# A nanobody against bacterial dihydropteroate synthase

A glutamate on a helix stands out in this site on bacterial dihydropteroate synthase, an enzyme of folate synthesis. Its side chain offers a negative charge, in a neighborhood that also holds prolines, histidines and small hydrophobic residues. The binder is a nanobody (VHH), numbered sequentially along its chain rather than by an antibody scheme.

Target sequence: MDSGAEIINDISGLRFDPELASVAAKTHTPIILMHIRGTPETMQRDVHYDSLFSEIIAYLKESIRRAESAGVDPEQIVVDPGIGFGKTLEDNLNIIKHLPEFRILGKPILLGTSRKTFIGKILDAGPDQRLEGTISSIAIGVLNGAHIIRSHDVLQAKRAIAVADAIRMAEG

Starting design: DVQLQASGGGSVQAGGSLRLSCVASQNIDSFWAMGWYRQVPGSQRERVALIYLGRIKYAGSVEGRFTISRDNAKNSIYLQMNNLKPEDSAVYYCRALGLGSYWGQGTQVTVSS

The predicted pose of the binder on its target:
Amino acid sequence: MDSGAEIINDISGLRFDPELASVAAKTHTPIILMHIRGTPETMQRDVHYDSLFSEIIAYLKESIRRAESAGVDPEQIVVDPGIGFGKTLEDNLNIIKHLPEFRILGKPILLGTSRKTFIGKILDAGPDQRLEGTISSIAIGVLNGAHIIRSHDVLQAKRAIAVADAIRMAEG
Amino acid sequence: DVQLQASGGGSVQAGGSLRLSCVASQNIDSFWAMGWYRQVPGSQRERVALIYLGRIKYAGSVEGRFTISRDNAKNSIYLQMNNLKPEDSAVYYCRALGLGSYWGQGTQVTVSS
């Protein structure tokens, strides 16, 4: 029965409320683990070498470990690189462009780009004028391996996903 | 909203074969996991075979005897069960995992000695 189905969305990847993993495990509820860039403190090694992808992957690997240790079914864990959460414009673009880099996590990948500021910066547009940018980023994300799309514009996103999936699955 | 219809159960003698089918009401490409579970009365459902992000996993007790497959054009997954043993007797359920977790109705498999 899917009418009462819920999914737990943890933007902190189990760092703010670790007990969410126990709840997800006990209720057999899927959980989304998101990366948030930036900490109150920066280590001196971070100054020299933290690559965008290495940091996100390491962060999410630890989040996955926490969820699985709490008893969450490994197949019910979703990962989210966190577009717009402590990322520059260029960081957001690189995440979308190189989304396949996150396949190493072995989890479904969620992409949430809807109406976000990076689109507004590219288009010089307010949130209500970002639909075309939103569906463009969704289509690219689906082609690059996103399994789940979070969008404000549900109908438009669904239609964009359908076309992007058809393109992705074309033989040639 | 997603509906899964499982079929193909029945009675068979040990050593026999059965093929289970599960048809989804929508395009199965949207699910990151689909598979088969089974349950005997008084026990929890156990995972039998799973397609997860394109990789196939089997329970140790069925590996080499059971084969899971999918047909995207028919929105279906299948479980070919060969060399059946009485221990394989159970209600078999198909499962799809996407934004929610969805289960089909069970189909009974009974293997007699």

All structures and effects described here come from a structural model, so they are plausible predictions that no experiment has checked.

The glutamate is the target's Glu75. In the starting design, the binder's Arg47 and Lys57 form salt bridges with it, while Leu50, Tyr52 and Leu97 lie against it. The binder's Arg47 and Arg95 pair with the target's Asp73. Each variant is made from the best design so far and compared with it, and edits carry forward only where stated.

## CDR1 and CDR3 around the glutamate

W32I, in CDR1, is expected to hurt a great deal. The binder's Trp32 lies against the target's Val78, Pro108 and Ile148 and hydrogen-bonds to the backbone of Glu75. With isoleucine, the model cannot place the binder reliably. Isoleucine is hydrophobic too, but it probably falls short by lacking both the indole's breadth and its hydrogen-bond donor.

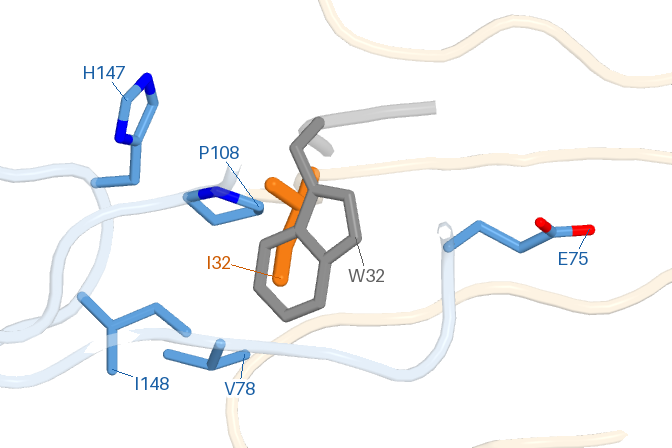
W32I beside the target's Glu75, Val78, Pro108 and Ile148, with the old side chain in gray, the new one in orange and target residues in blue. Here and below, any dashes link polar atoms that lie close in one sampled model; a bond that most other predictions lack is treated as absent in the text.

With L99N, in CDR3, predicted binding is stronger. The binder's Leu99 only grazes the target's Ile7 and Ile148, and asparagine makes similarly light contact with Glu6 and Ile7. Elsewhere, the binder's Tyr37 gains a hydrogen bond and Arg95 a salt bridge, both to the target's Glu75. A polar group may suit a position where leucine buries so little, though the new bonds arise indirectly. Asn99 is carried forward.

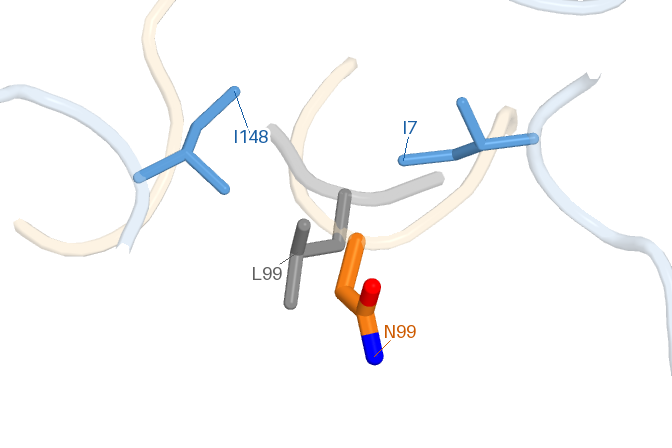
L99N near the target's Ile7 and Ile148.

L50G/L97Y/G100P is favored by the calculation. In CDR3, Tyr97 extends the leucine's contact with the target's Glu75 to Pro30 and Gln76, while position 100 stays peripheral. In CDR2, Gly50 gives up most of its predecessor's contact with Glu75.

The binder also shifts. Its Ala33 meets the target's Glu75, and its Tyr37 settles against His28 and switches its hydrogen bond from Glu75 to Asp73. The binder's Trp32 and Tyr52 lose their bonds to the target backbone. The wider reach of Tyr97 may contribute, but the edits cannot be separated here, and all three join the best design so far.

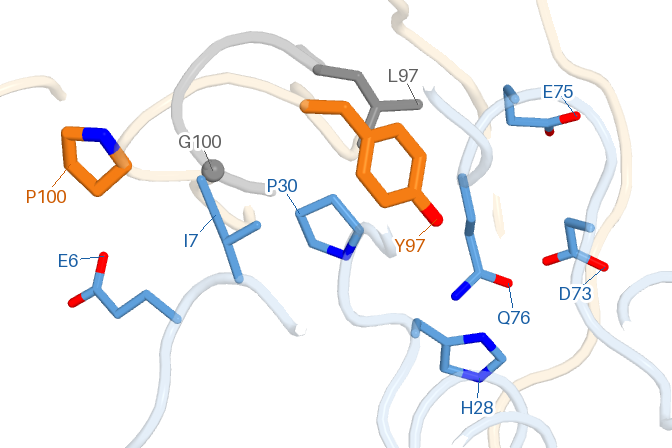
L97Y and G100P, with the target's Glu6, Ile7, Pro30, Glu75 and Gln76.

The modelled interface deteriorates sharply with A33L, in CDR1. Leucine touches the target's Glu75 just as alanine does, and the binder's Trp32 and Lys57 even regain bonds to that residue. However, the binder's Tyr37 loses its hydrogen bond to the target's Asp73, and Tyr52 loses its hold on Pro74 and Lys107. The extra bulk seems to displace neighboring contacts without reaching anything new.

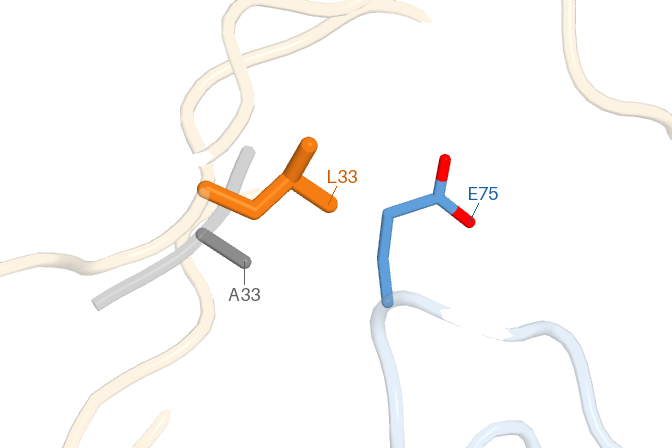
A33L next to the target's Glu75.

## CDR2 and CDR3 along the target's loops

L53F/S101F makes predicted binding much weaker. The binder's Leu53, in CDR2, nestles against the target's Lys107, Pro108 and His147, whereas Ser101, in CDR3, only brushes Glu6 and Pro30. The variant has no dependable binding arrangement. Either new ring could be crowding the interface, and this pair does not show which.

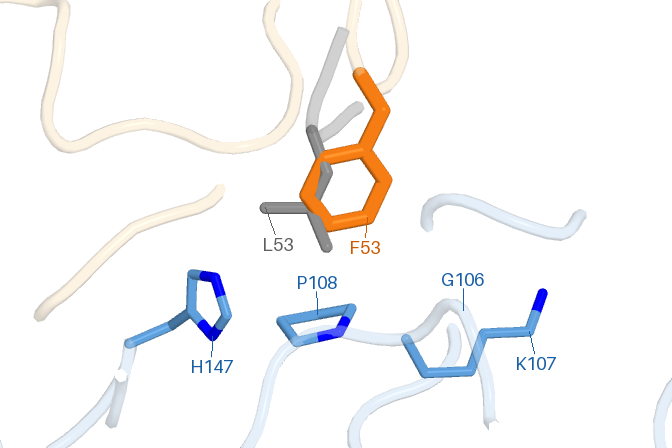
L53F among the target's Gly106, Lys107, Pro108 and His147.

R95Y/Y97W, both in CDR3, is strongly disfavored by the calculation. The binder's Arg95 now donates a hydrogen bond to the backbone of the target's His28, and Tyr97 covers Pro30, Glu75 and Gln76. After the edits, the binder's position is too uncertain to read contacts from. Removing a positive charge near an acidic patch and enlarging a fitted ring are both plausible costs.

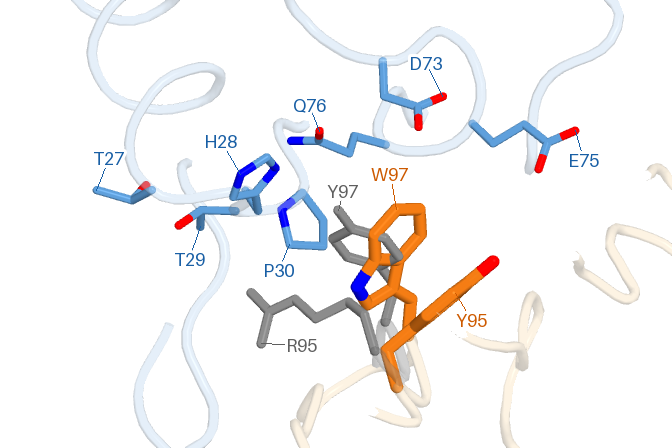
Y97W and R95Y, with the target's His28, Pro30, Asp73, Glu75 and Gln76.

Predicted affinity decreases steeply with G50I/L53I, in CDR2. The first edit puts a branched side chain where glycine skims the target's Glu75. The second moves the branch point of the leucine that rests on the target's Lys107, Pro108 and His147. No convincing complex emerges, so poor shape at either position remains a possible cause.

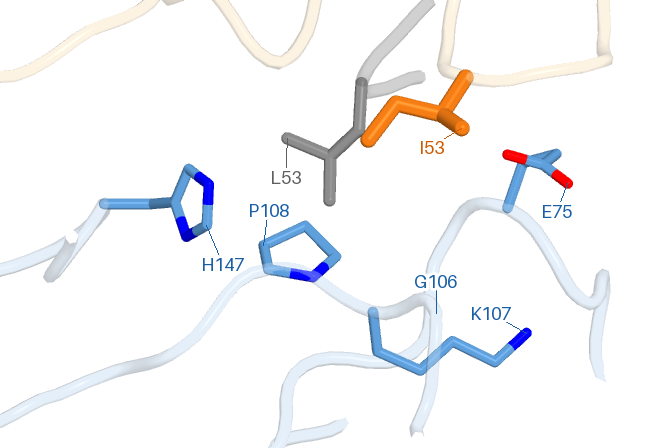
L53I, with the target's Glu75, Lys107, Pro108 and His147.

L53P/Y97Q is expected to hurt badly. Proline shortens the side chain facing the target's Lys107, Pro108 and His147, and constrains the CDR2 backbone. Glutamine removes the CDR3 ring that lies over the target's Pro30, Glu75 and Gln76. The model no longer settles on a placement, perhaps because both patches lose nonpolar cover at once.

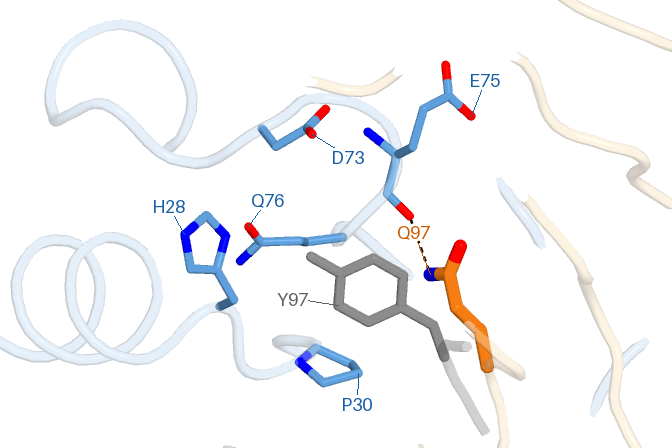
Y97Q facing the target's Pro30, Glu75 and Gln76.

With Y52L, in CDR2, the modelled interface improves. The binder's Tyr52 touches the target's Pro74 and Glu75 and hydrogen-bonds to Lys107. Leucine gives up that bond, keeps the other contacts and adds Pro108. The binder's Trp32 also recovers its bond to the target's Glu75 backbone, and Arg55 gains one to the Gly106 backbone. A compact aliphatic side chain appears to fit between the prolines and let its neighbors approach. Leu52 is kept.

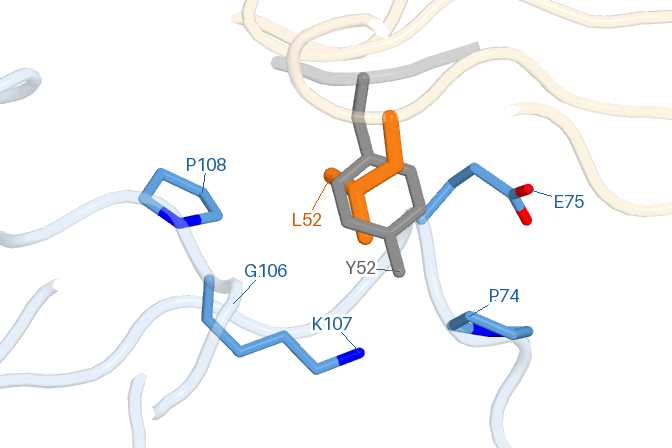
Y52L among the target's Pro74, Glu75, Lys107 and Pro108.

The calculation heavily disfavors L53Y/R95N. In CDR2, a long aromatic side chain replaces the leucine against the target's Lys107, Pro108 and His147. In CDR3, a short neutral amide replaces the arginine that reaches the backbone of the target's His28. The binding geometry becomes unreliable, which could reflect crowding at the first position, lost reach at the second, or both.

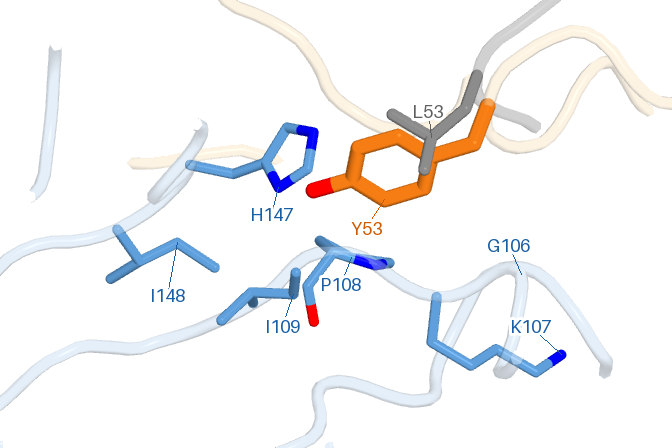
L53Y, laid onto the earlier design's pose, with the target's Lys107, Pro108 and His147.

## The CDR3 side of the interface

Y97L restores the starting residue, and predicted binding is weaker. Leucine still meets the target's Pro30 and Glu75 but misses Gln76, and the binder's Leu52 loses contact with Pro74. This variant isolates one of the three edits adopted together earlier. It suggests that, in the present design, tyrosine helps by spanning the gap from the target's Pro30 loop to its helix.

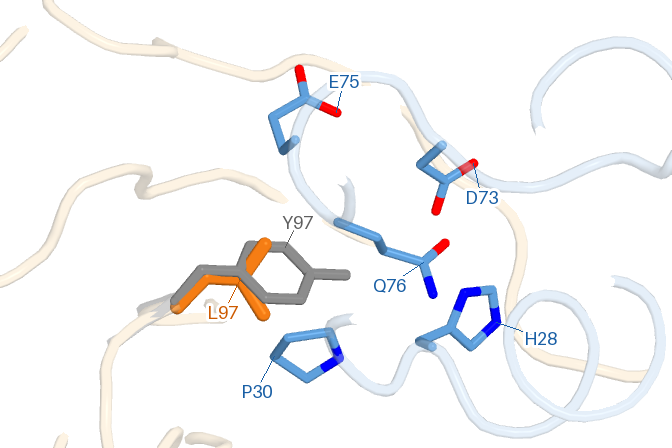
Y97L beside the target's Pro30, Glu75 and Gln76.

Predicted affinity increases with N99D/Y102F. The binder's Asn99 by now rests against the target's Ile7, and aspartate keeps that contact while adding a salt bridge to Arg150. Position 102 makes no lasting contact with the target as either tyrosine or phenylalanine. The charge pair, gained with almost no change in shape, is the likelier explanation, although neither edit is tested alone. Both enter the best design so far.

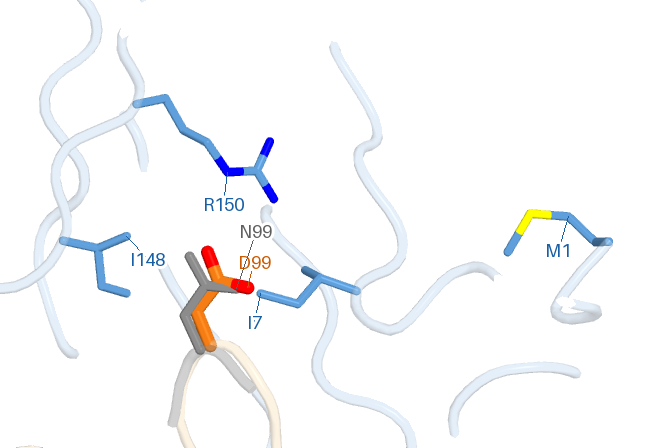
N99D, with the target's Ile7, Ile148 and Arg150.

## The surfaces around the target's prolines

L52F, in CDR2, is expected to hurt considerably. Phenylalanine keeps the leucine's contacts with the target's Pro74 and Glu75 but loses Pro108, and the binder's Arg47 comes away from Pro74. Tyrosine at this position also missed Pro108. Together, the two aromatic residues suggest that a flat ring fits here less well than leucine's branched tip.

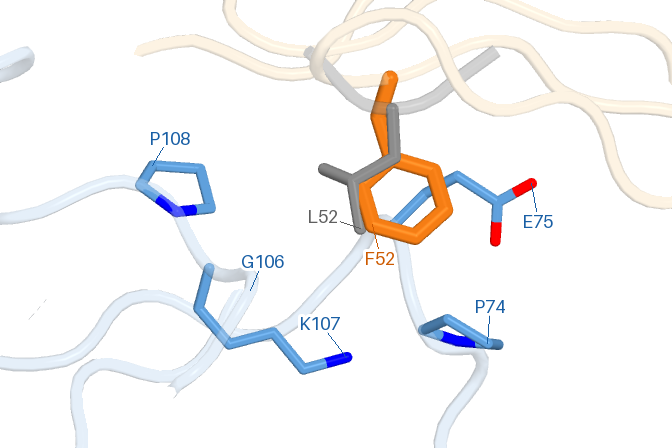
L52F between the target's Pro74, Glu75 and Pro108.

W32F/P100G leaves predicted binding far weaker. The binder's Trp32 covers the target's Pro30, Val78, Pro108 and Ile148 and bonds to the Glu75 backbone, while Pro100 has no persistent partner. The model finds no trustworthy arrangement for the variant. Like isoleucine, phenylalanine is smaller than tryptophan and lacks its donor. Glycine may also loosen CDR3, but earlier designs accommodated it, so suspicion leans toward position 32.

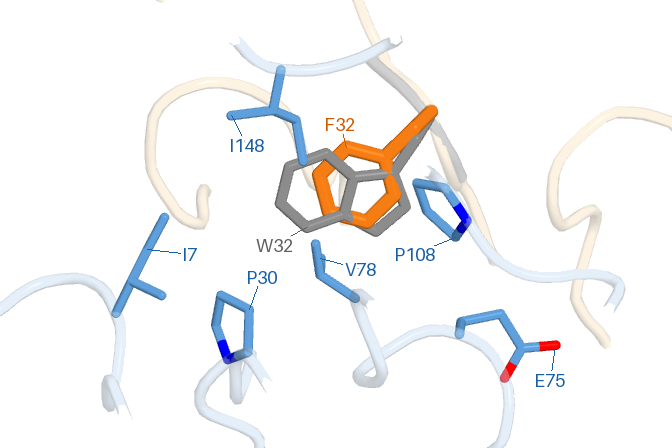
W32F, laid onto the earlier design's pose, with the target's Pro30, Glu75, Val78, Pro108 and Ile148.

With K57I/Y97S, the modelled interface deteriorates severely. The binder's Lys57, in CDR2, now makes only glancing contact with the target's Pro74, whereas Tyr97 spans Pro30, Glu75 and Gln76. Where the edited binder would sit is unclear. Serine cannot cover that surface, which fits the decline seen with leucine, but losing a positive charge near the acidic patch may matter too.

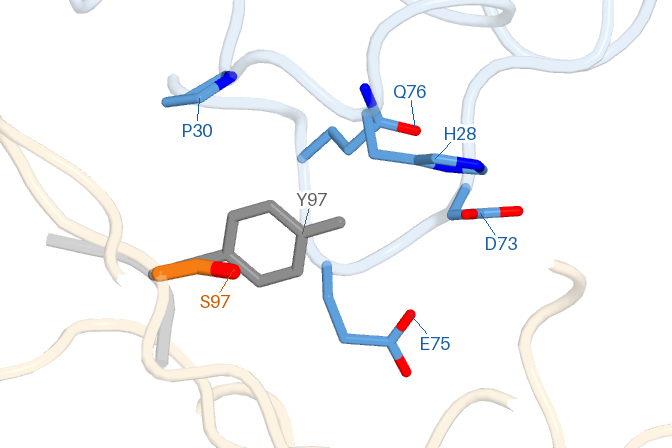
Y97S, laid onto the earlier design's pose, with the target's Pro30, Glu75 and Gln76.

L53F, this time alone, is strongly disfavored by the calculation. Phenylalanine touches the same target residues as leucine: Lys107, Pro108 and His147. The losses appear elsewhere, as the binder's Leu52 separates from the target's Pro74 and Glu75, and Arg47 from Pro74. The larger ring probably props this part of the binder away from the helix.

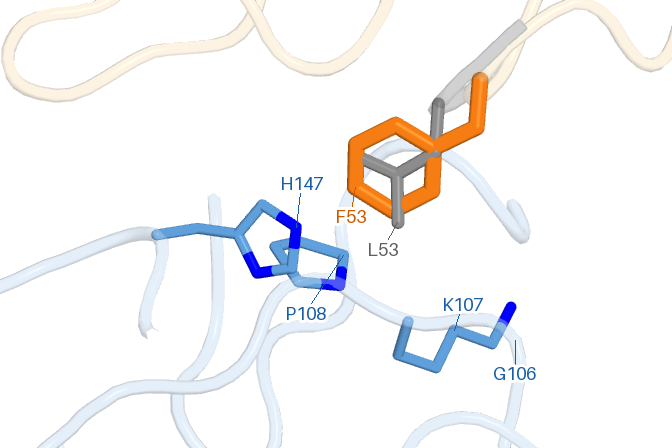
L53F against the target's Lys107, Pro108 and His147.

Predicted affinity decreases greatly with L53T. Threonine gives up His147 on the target and makes only faint contact with Gly106, Lys107 and Pro108. The binder's Leu52 also loses the target's Pro108, and the salt bridge from its Asp99 to Arg150 breaks. Since both a smaller polar residue and a larger aromatic one fare poorly, this spot seems to need leucine's intermediate size and nonpolar surface.

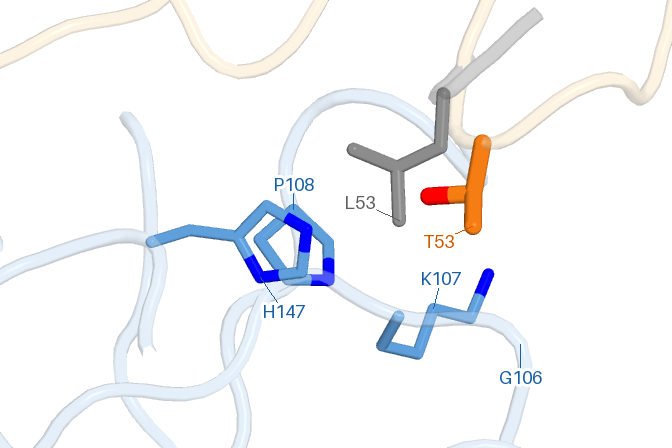
L53T near the target's Gly106, Lys107, Pro108 and His147.

G50F, in CDR2, is expected to hurt substantially. Glycine sits just within reach of the target's Glu75, and with phenylalanine the model fails to define a reliable complex. The starting design accommodated leucine here, but that was before the binder shifted. In the present arrangement there may be too little room for a ring, a reading also consistent with the earlier variant containing G50I.

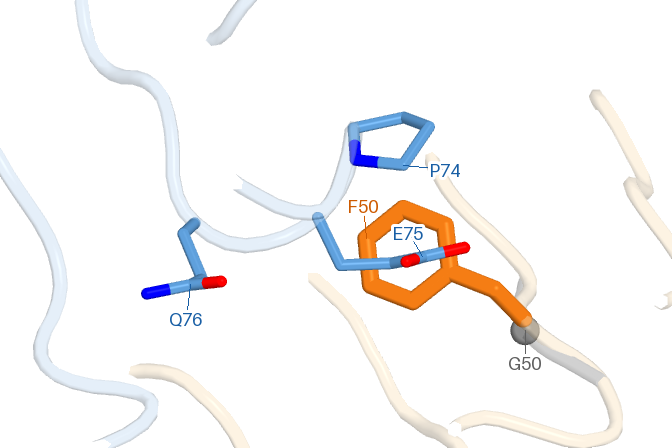
G50F, laid onto the earlier design's pose, with the target's Pro74, Glu75 and Gln76.

## The whole interface

The best design overall is the one reached with N99D/Y102F, which differs from the start by L50G/Y52L/L97Y/L99D/G100P/Y102F. Its predicted binding is much stronger than the starting design's, and the model is confident in its interface.

Final design: DVQLQASGGGSVQAGGSLRLSCVASQNIDSFWAMGWYRQVPGSQRERVAGILLGRIKYAGSVEGRFTISRDNAKNSIYLQMNNLKPEDSAVYYCRAYGDPSFWGQGTQVTVSS

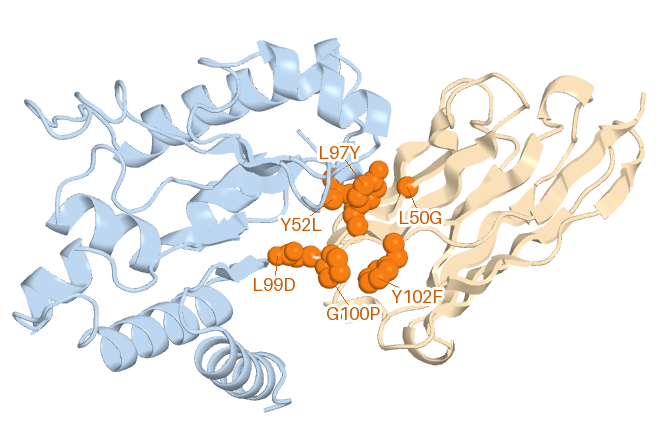
The whole final complex, with the target in pale blue, the binder in pale orange and the side chains that differ from the start as orange spheres.

The predictions favor a binder that surrounds the target's Glu75 while covering the neighboring prolines. The binder's Trp32 supplies both a broad nonpolar face and a donor for the Glu75 backbone. Leucines are preferred at binder positions 52 and 53, where together they cover the target's Pro74, Pro108, Lys107 and His147. Tyrosine at binder position 97 links the target's Pro30 to Glu75 and Gln76. Small residues at binder positions 33 and 50 appear to leave room for the glutamate.

Polar partners complete the modelled fit. The binder's Arg47 pairs with the target's Glu75 and its Tyr37 bonds to Asp73, while its Arg45 and Arg95 bond to His28 and its Arg55 to Gly106. None of these is tested by an edit of its own. At the edge, an acidic residue at binder position 99 appears to suit the target's Arg150.

The calculations argue against shrinking the binder's Trp32 or Tyr97, adding bulk at positions 33 or 50, putting an aromatic ring at 52, and replacing Leu53 with a larger or smaller side chain. They favor side chains sized to their own patch, so that neighboring residues keep their contacts too.